Interviewer: The target is a DUF2089 domain-containing protein from Bacillales. What is its binding site like?

Designer: It is mostly helical, with a few loops, and mixes hydrophobic side chains with charged ones, notably lysines. The structures and outcomes here are all predictions, with no measurements behind them.

Interviewer: The target sequence is: MDKNEVPSWILALDKENVEFIRRFILHSGSLKEMAKEYSVSYPTVRAKLDQLIKKVELSSTEEGVEFVTMIKNLVIDERISLDVAKLLIDQYKKERADR

The starting 94-residue minibinder, our first baseline, is: SPFAGLRPEIRETPEGYERAIKERAERRFLRVLRRLAREAGLSEDLVEELVRRAPTWIEIVGEFSLLAILDEELQYLIEKVARHAIRRFKEALA

In silico complex, binder last:
Amino acid sequence: MDKNEVPSWILALDKENVEFIRRFILHSGSLKEMAKEYSVSYPTVRAKLDQLIKKVELSSTEEGVEFVTMIKNLVIDERISLDVAKLLIDQYKKERADR
Amino acid sequence: SPFAGLRPEIRETPEGYERAIKERAERRFLRVLRRLAREAGLSEDLVEELVRRAPTWIEIVGEFSLLAILDEELQYLIEKVARHAIRRFKEALA
């Protein structure tokens, strides 16, 4: 399978996130076991999972990747503030979410 | 490990985890910023003045590191912000 055939949300994951997913699957989704394996509290491993979910949601489509890239560039170019950027990204995620 | 190098008290809260991600990116940013500033010909005094004036850029890198997906995407972000910060700093000196 070449790079162009790999879903964008997979390509979006760094090595640490890929290892987290692998271990998560091997533990059958048990955050208790993940917390033990990483020697962190359950709320901390839950925060990691929640962050990973956000990254996957934002990177699941080419449109989402392009949107976030545009917002980052606007902040770097000083055209919008970081606070505005966070608001726009949060709103984008809410509008794209299917409950 | 996404938790490596964290102090035990930081590992105990979700906010601690996010702070650790940001701090790692911010340290990498400052390292890159100093390197690029020196390559751009800034004296050591000016490099340290640039760093002292960088809190907004540091915050931007920290917050966007939570969205970085690939290591090369984080590196690209860090280098882009650093080059912009140097450009703005040099413009302010002129």
């Amino acid at each position: 399978m070449d790079k162009n055939e790999v879903p964008s949300w997979i390509l979006a994951l760094d090595k640490e996130n890929v290892e987290f997913i692998r271990r998560f699957i091997l533990h059958s989704g048990s955050l208790k076991e993940m917390a033990k394996e990483y020697s962190v509290s359950y709320p901390t491993v839950r925060a990691k999972l929640d962050q990973l979910i956000k990254k996957v949601e934002l990177s699941s489509t080419e449109e989402g990747v392009e949107f976030v890239t545009m917002i980052k560039n606007l902040v770097i170019d000083e055209r919008i503030s970081l606070d505005v950027a966070k608001l726009l990204i949060d709103q984008y995620k809410k509008e794209r979410a299917d409950r | 490990s996404p938790f490596a190098g964290l102090r035990p008290e930081i590992r105990e809260t979700p906010e601690g985890y996010e702070r650790a991600i940001k701090e790692r990116a911010e340290r990498r940013f400052l390292r890159v910023l100093r390197r690029l500033a020196r390559e751009a010909g800034l004296s050591e005094d000016l490099v340290e003045e640039l760093v002292r004036r960088a809190p907004t850029w540091i915050e931007i890198v920290g917050e966007f590191s939570l969205l970085a997906i690939l290591d090369e995407e984080l590196q690209y972000l860090i280098e882009k912000v650093a080059r912009h910060a140097i450009r703005r700093f040099k413009e302010a000196l002129a």

In the binder's third helix, L67 lightly touches target K55, L58, V68, K72 and I89. Is L67V a favourable change?

Designer: No, it is predicted to be unfavourable. The candidate has no reliable pose, so I can only suggest that valine is too short or suits the helix poorly.

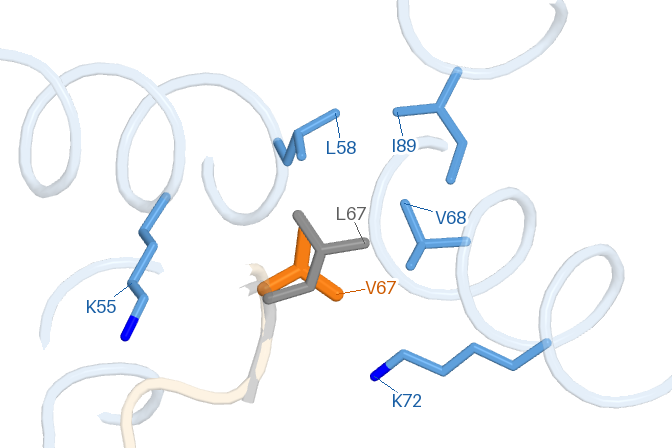
L67V laid onto the baseline pose near target K55, L58, V68, K72 and I89, with the old side chain gray, the new one orange and target residues blue. The close-ups each come from a single predicted structure, whose polar contacts are dashed; the text follows the consensus of the predictions, so the two can differ.

Interviewer: Binder K80, in the fourth helix, hydrogen-bonds to target N73 and rests against I76. What happens with K80N?

Designer: Predicted binding stays put. Asparagine loses the hydrogen bond and only grazes I76, suggesting that those lysine contacts contribute little.

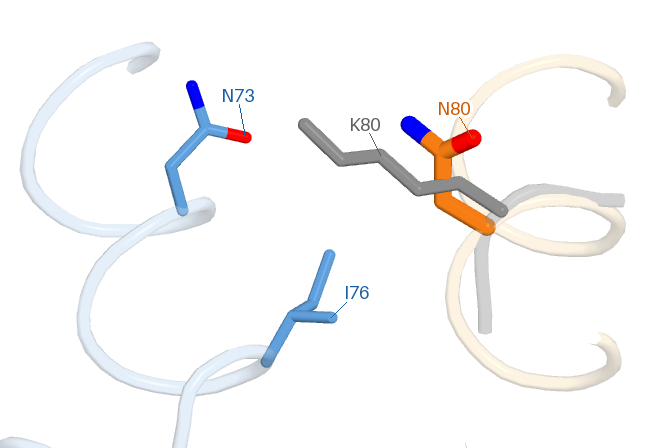
K80N beside target N73 and I76.

Interviewer: F64, in the binder's third helix, sits against target K72, V75 and L82. Would you expect F64E to loosen the hold?

Designer: Yes, the modelled hold loosens, and no dependable pose emerges. A charged carboxylate is probably a poor replacement for a ring covering this largely hydrophobic patch.

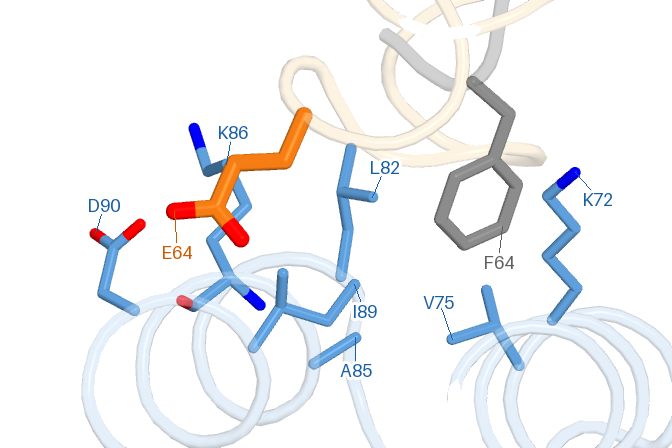
F64E laid onto the baseline pose, with target residues including K72, V75 and L82.

Interviewer: Binder L77, in the fourth helix, just brushes target I76. Is binding worse or better with L77W?

Designer: Better, by prediction, and this becomes the baseline. Tryptophan lies across target T69, K72, N73 and I76, its broad ring apparently filling space that leucine leaves open. Binder F64 also trades target L82 for I76, while binder L67 settles against K72.

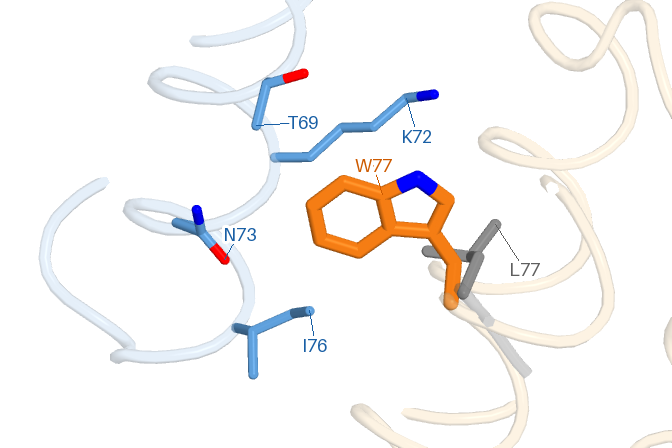
L77W with target T69, K72, N73 and I76.

Interviewer: With binder L67 now against target K72, can L67D be regarded as beneficial?

Designer: No, it is computed to be detrimental. Aspartate forms salt bridges with target K54 and K72, but binder E73 loses its own bridge to K72. Together with valine's result, this suggests the position needs leucine's longer hydrophobic side chain.

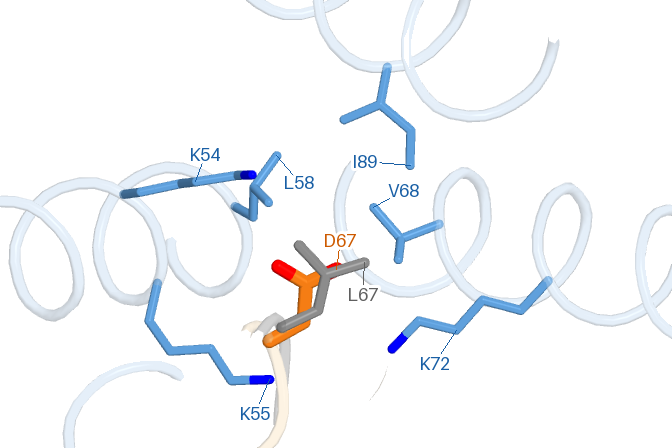
L67D among target residues including K54, K55 and K72.

Interviewer: Binder E12, in the first helix, has a backbone hydrogen bond with target S41. Does the E12R candidate hold on as well?

Designer: Yes, just as well in the prediction. Arginine skims target S41, P43 and T44. Binder T13 loses its backbone bond to T44 while binder Y17 gains contact with A47, which may compensate.

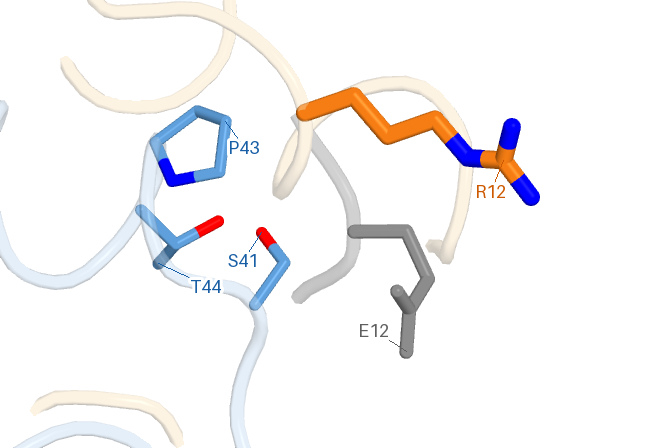
E12R near target S41, P43 and T44.

Interviewer: Next door, binder R11 hydrogen-bonds to the backbone of target S39, leans on V40 and has a backbone bond with T44. Is R11K favourable?

Designer: It is predicted to be neutral. Lysine keeps the V40 and T44 contacts, so the bond to S39 looks dispensable.

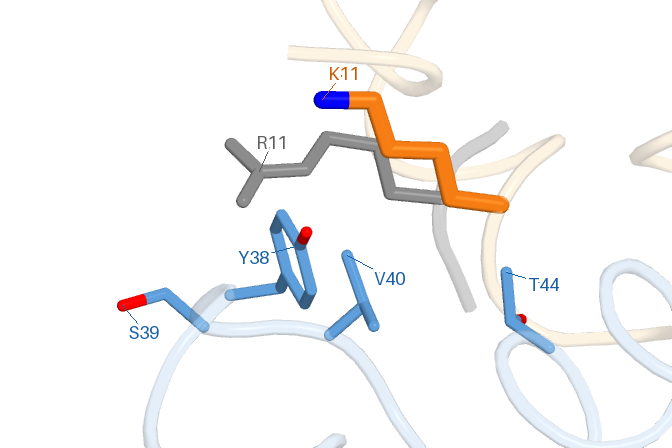
R11K with target Y38, S39, V40 and T44.

Interviewer: E63, in the binder's third helix, lies against target L82 and K86. What does E63D do to binding?

Designer: Computed binding decreases. Aspartate keeps both contacts and adds a salt bridge to K86, but binder E12, T13 and Y17 lose contacts with target S41 or T44. The shorter side chain may shift the binder at the expense of that other patch.

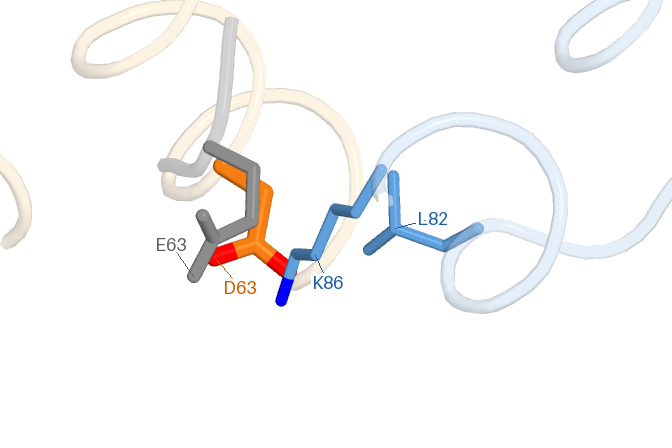
E63D beside target L82 and K86.

Interviewer: Binder E59, a turn earlier, also contacts target L82. Should E59V loosen the hold?

Designer: No, the expected hold is about unchanged. Valine hardly reaches L82, which suggests this contact is peripheral.

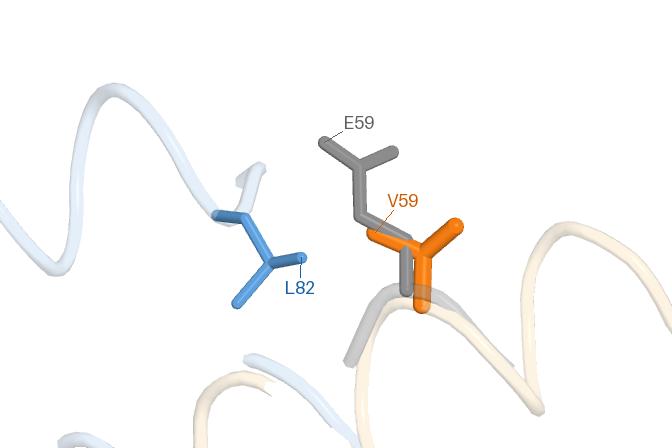
E59V next to target L82.

Interviewer: Back at binder E63, against target L82 and K86, is binding worse or better with E63K?

Designer: Worse, as modelled. Lysine keeps L82 but leaves K86, plausibly through charge repulsion, and binder I69 and L70 lose some contacts too. Given aspartate's result, both length and charge seem to matter.

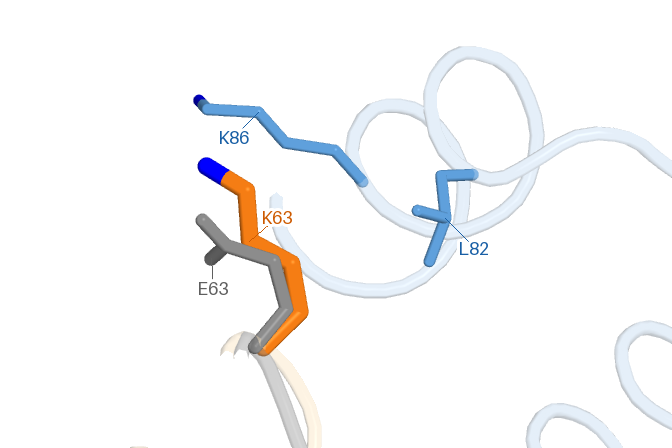
E63K with target L82 and K86.

Interviewer: L70, in the loop between the binder's third and fourth helices, presses on target A12 and D14. Is L70S beneficial?

Designer: Yes, the predicted benefit is large, and this becomes the baseline. Serine only grazes those residues, while binder F3 gains contact with target V45. A small polar side chain may relieve crowding and sit more comfortably beside the charged D14.

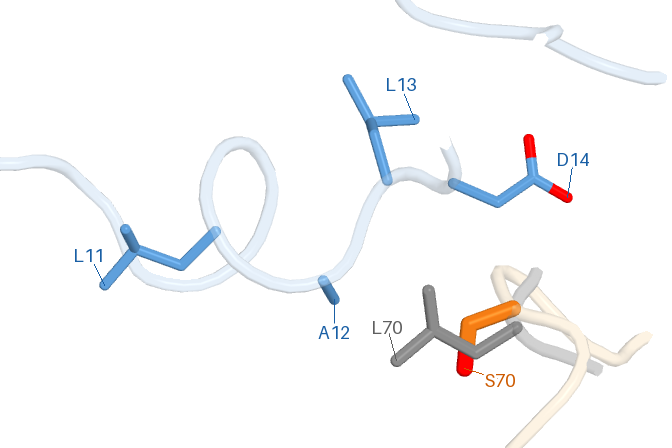
L70S near target L11, A12, L13 and D14.

Interviewer: Binder T56, in the third helix, has no consistent target contact. Does the T56K candidate hold on as well as the baseline?

Designer: Yes, it is expected to hold about equally. Lysine forms a salt bridge with target E78, perhaps too exposed to water to add much. The baseline keeps threonine.

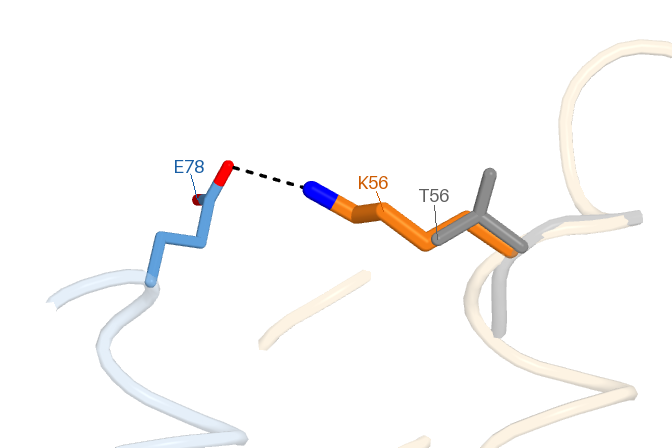
T56K beside target E78.

Interviewer: Binder E18, in the second helix, also lacks a lasting target contact. Could you say whether E18L is favourable?

Designer: Yes, it is favourable in the prediction and joins the baseline. Leucine merely brushes target Q51, and binder E63 gains packing against K86. Those contacts explain little, though leucine might help steady its helix.

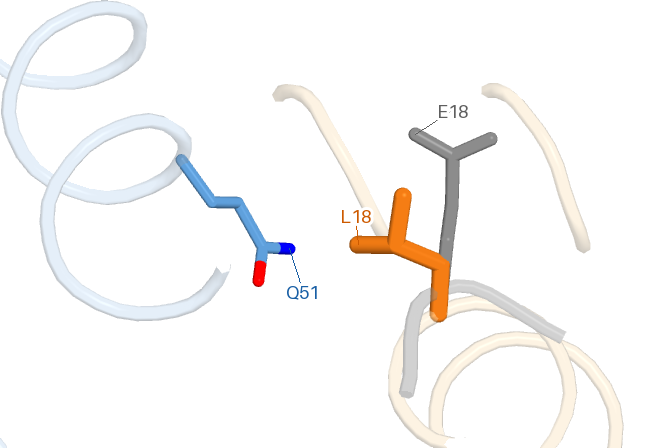
E18L near target Q51.

Interviewer: On this baseline, binder T56 still has no regular partner on the target. What happens if I introduce T56K here?

Designer: Predicted binding falls sharply, with no trustworthy pose. Only E18L separates this from the earlier T56K candidate, and the contacts don't explain the difference. A change tolerated in one sequence may not transfer to another.

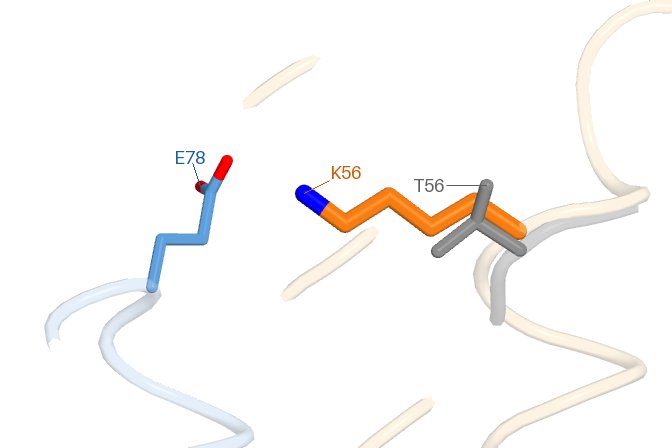
T56K laid onto the baseline pose near target E78.

Interviewer: Binder loop residue I69 nestles among target A12, L13, K55 and V56. Would you expect I69L to loosen the hold?

Designer: Yes, the computed hold loosens greatly. Leucine makes no stable target contact, and binder E63 loses its packing and salt bridge with K86. The two side chains are the same size, so isoleucine's branching probably determines the fit.

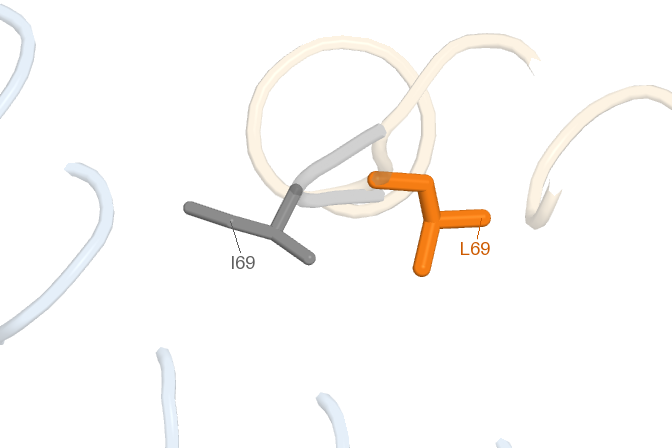
I69L with the old binder laid onto the new pose and no target residue close enough to draw.

Interviewer: Neighbouring binder S70 scarcely touches target A12. Is S70I worse or better?

Designer: Far worse for predicted binding, although isoleucine packs against target A12 and L13. Both leucine and isoleucine trail serine here, suggesting that hydrophobic bulk disturbs how this loop sits.

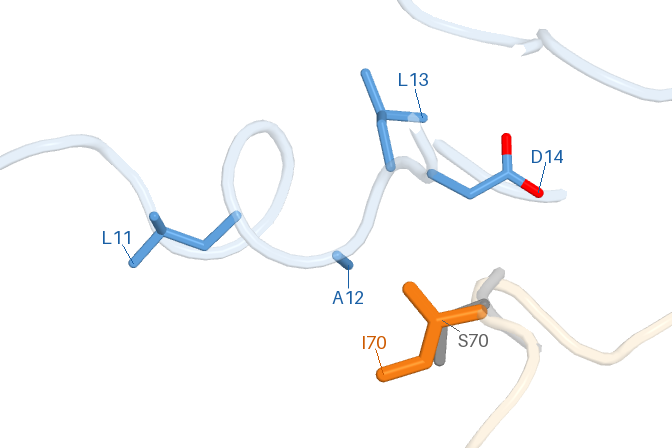
S70I with target L11, A12, L13 and D14.

Interviewer: In the same loop, binder A68 has a backbone hydrogen bond with target K55. Can A68R count as beneficial?

Designer: No, it is predicted to be highly detrimental. Its pose is uncertain, but a long, positive arginine could crowd the site and repel target K54 and K55.

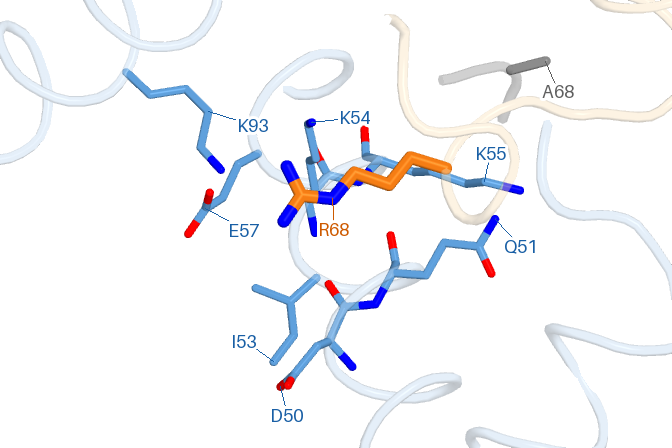
A68R laid onto the baseline pose, with target residues including Q51, K54 and K55.

Interviewer: Binder R11 now hydrogen-bonds to the backbones of target Y38 and S39, alongside its V40 and T44 contacts. Does the R11L candidate hold on as well?

Designer: Yes, the modelled hold is about the same, and the baseline stays. Like lysine, leucine retains the V40 packing and the backbone bond with T44, so arginine's charged tip seems unnecessary.

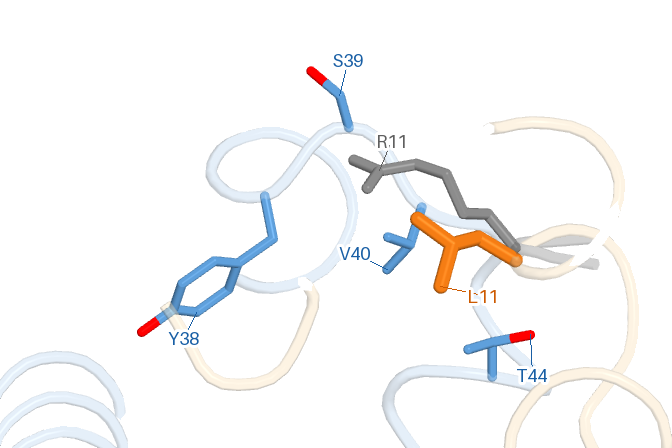
R11L beside target Y38, S39, V40 and T44.

Interviewer: Which candidate is best overall?

Designer: The one carrying E18L+L70S+L77W, which has a confidently modelled interface and is predicted to bind far better than the start.

Its sequence is: SPFAGLRPEIRETPEGYLRAIKERAERRFLRVLRRLAREAGLSEDLVEELVRRAPTWIEIVGEFSLLAISDEELQYWIEKVARHAIRRFKEALA

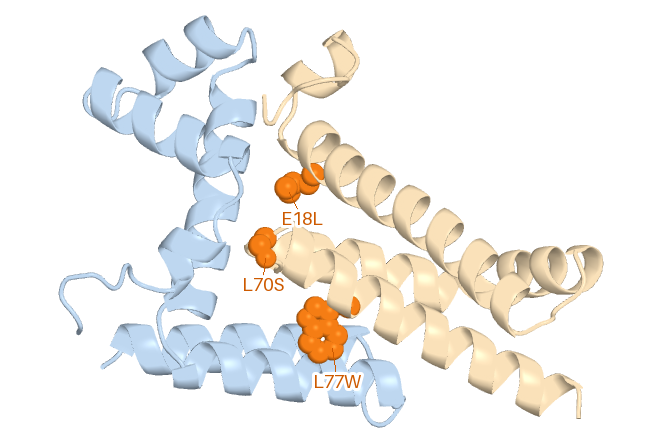
The final complex, with the target pale blue, the binder pale orange and the side chains of E18L+L70S+L77W as orange spheres.

Interviewer: What does this target want from a binder?

Designer: The predictions favour aromatic side chains at binder positions 64 and 77, covering the target helix around K72 and I76. They also favour leucine at 67, and glutamate at 63 beside target K86. The binder loop that follows seems especially sensitive to shape, preferring a small alanine at 68, isoleucine at 69 and a small polar serine at 70.

Near the binder's other end, F3 and Y17 pack around target T44 and K48, though no candidate tests them. Leucine is preferred to glutamate at binder position 18, while 11, 12, 59 and 80 tolerate the changes tried.

The predictions argue against a negative charge at 64, shorter side chains at 63 or 67, a positive charge at 63 or 68, leucine at 69, hydrophobic bulk at 70, and lysine at 56 alongside L18. Overall, they favour side chains that fit the surface over added salt bridges.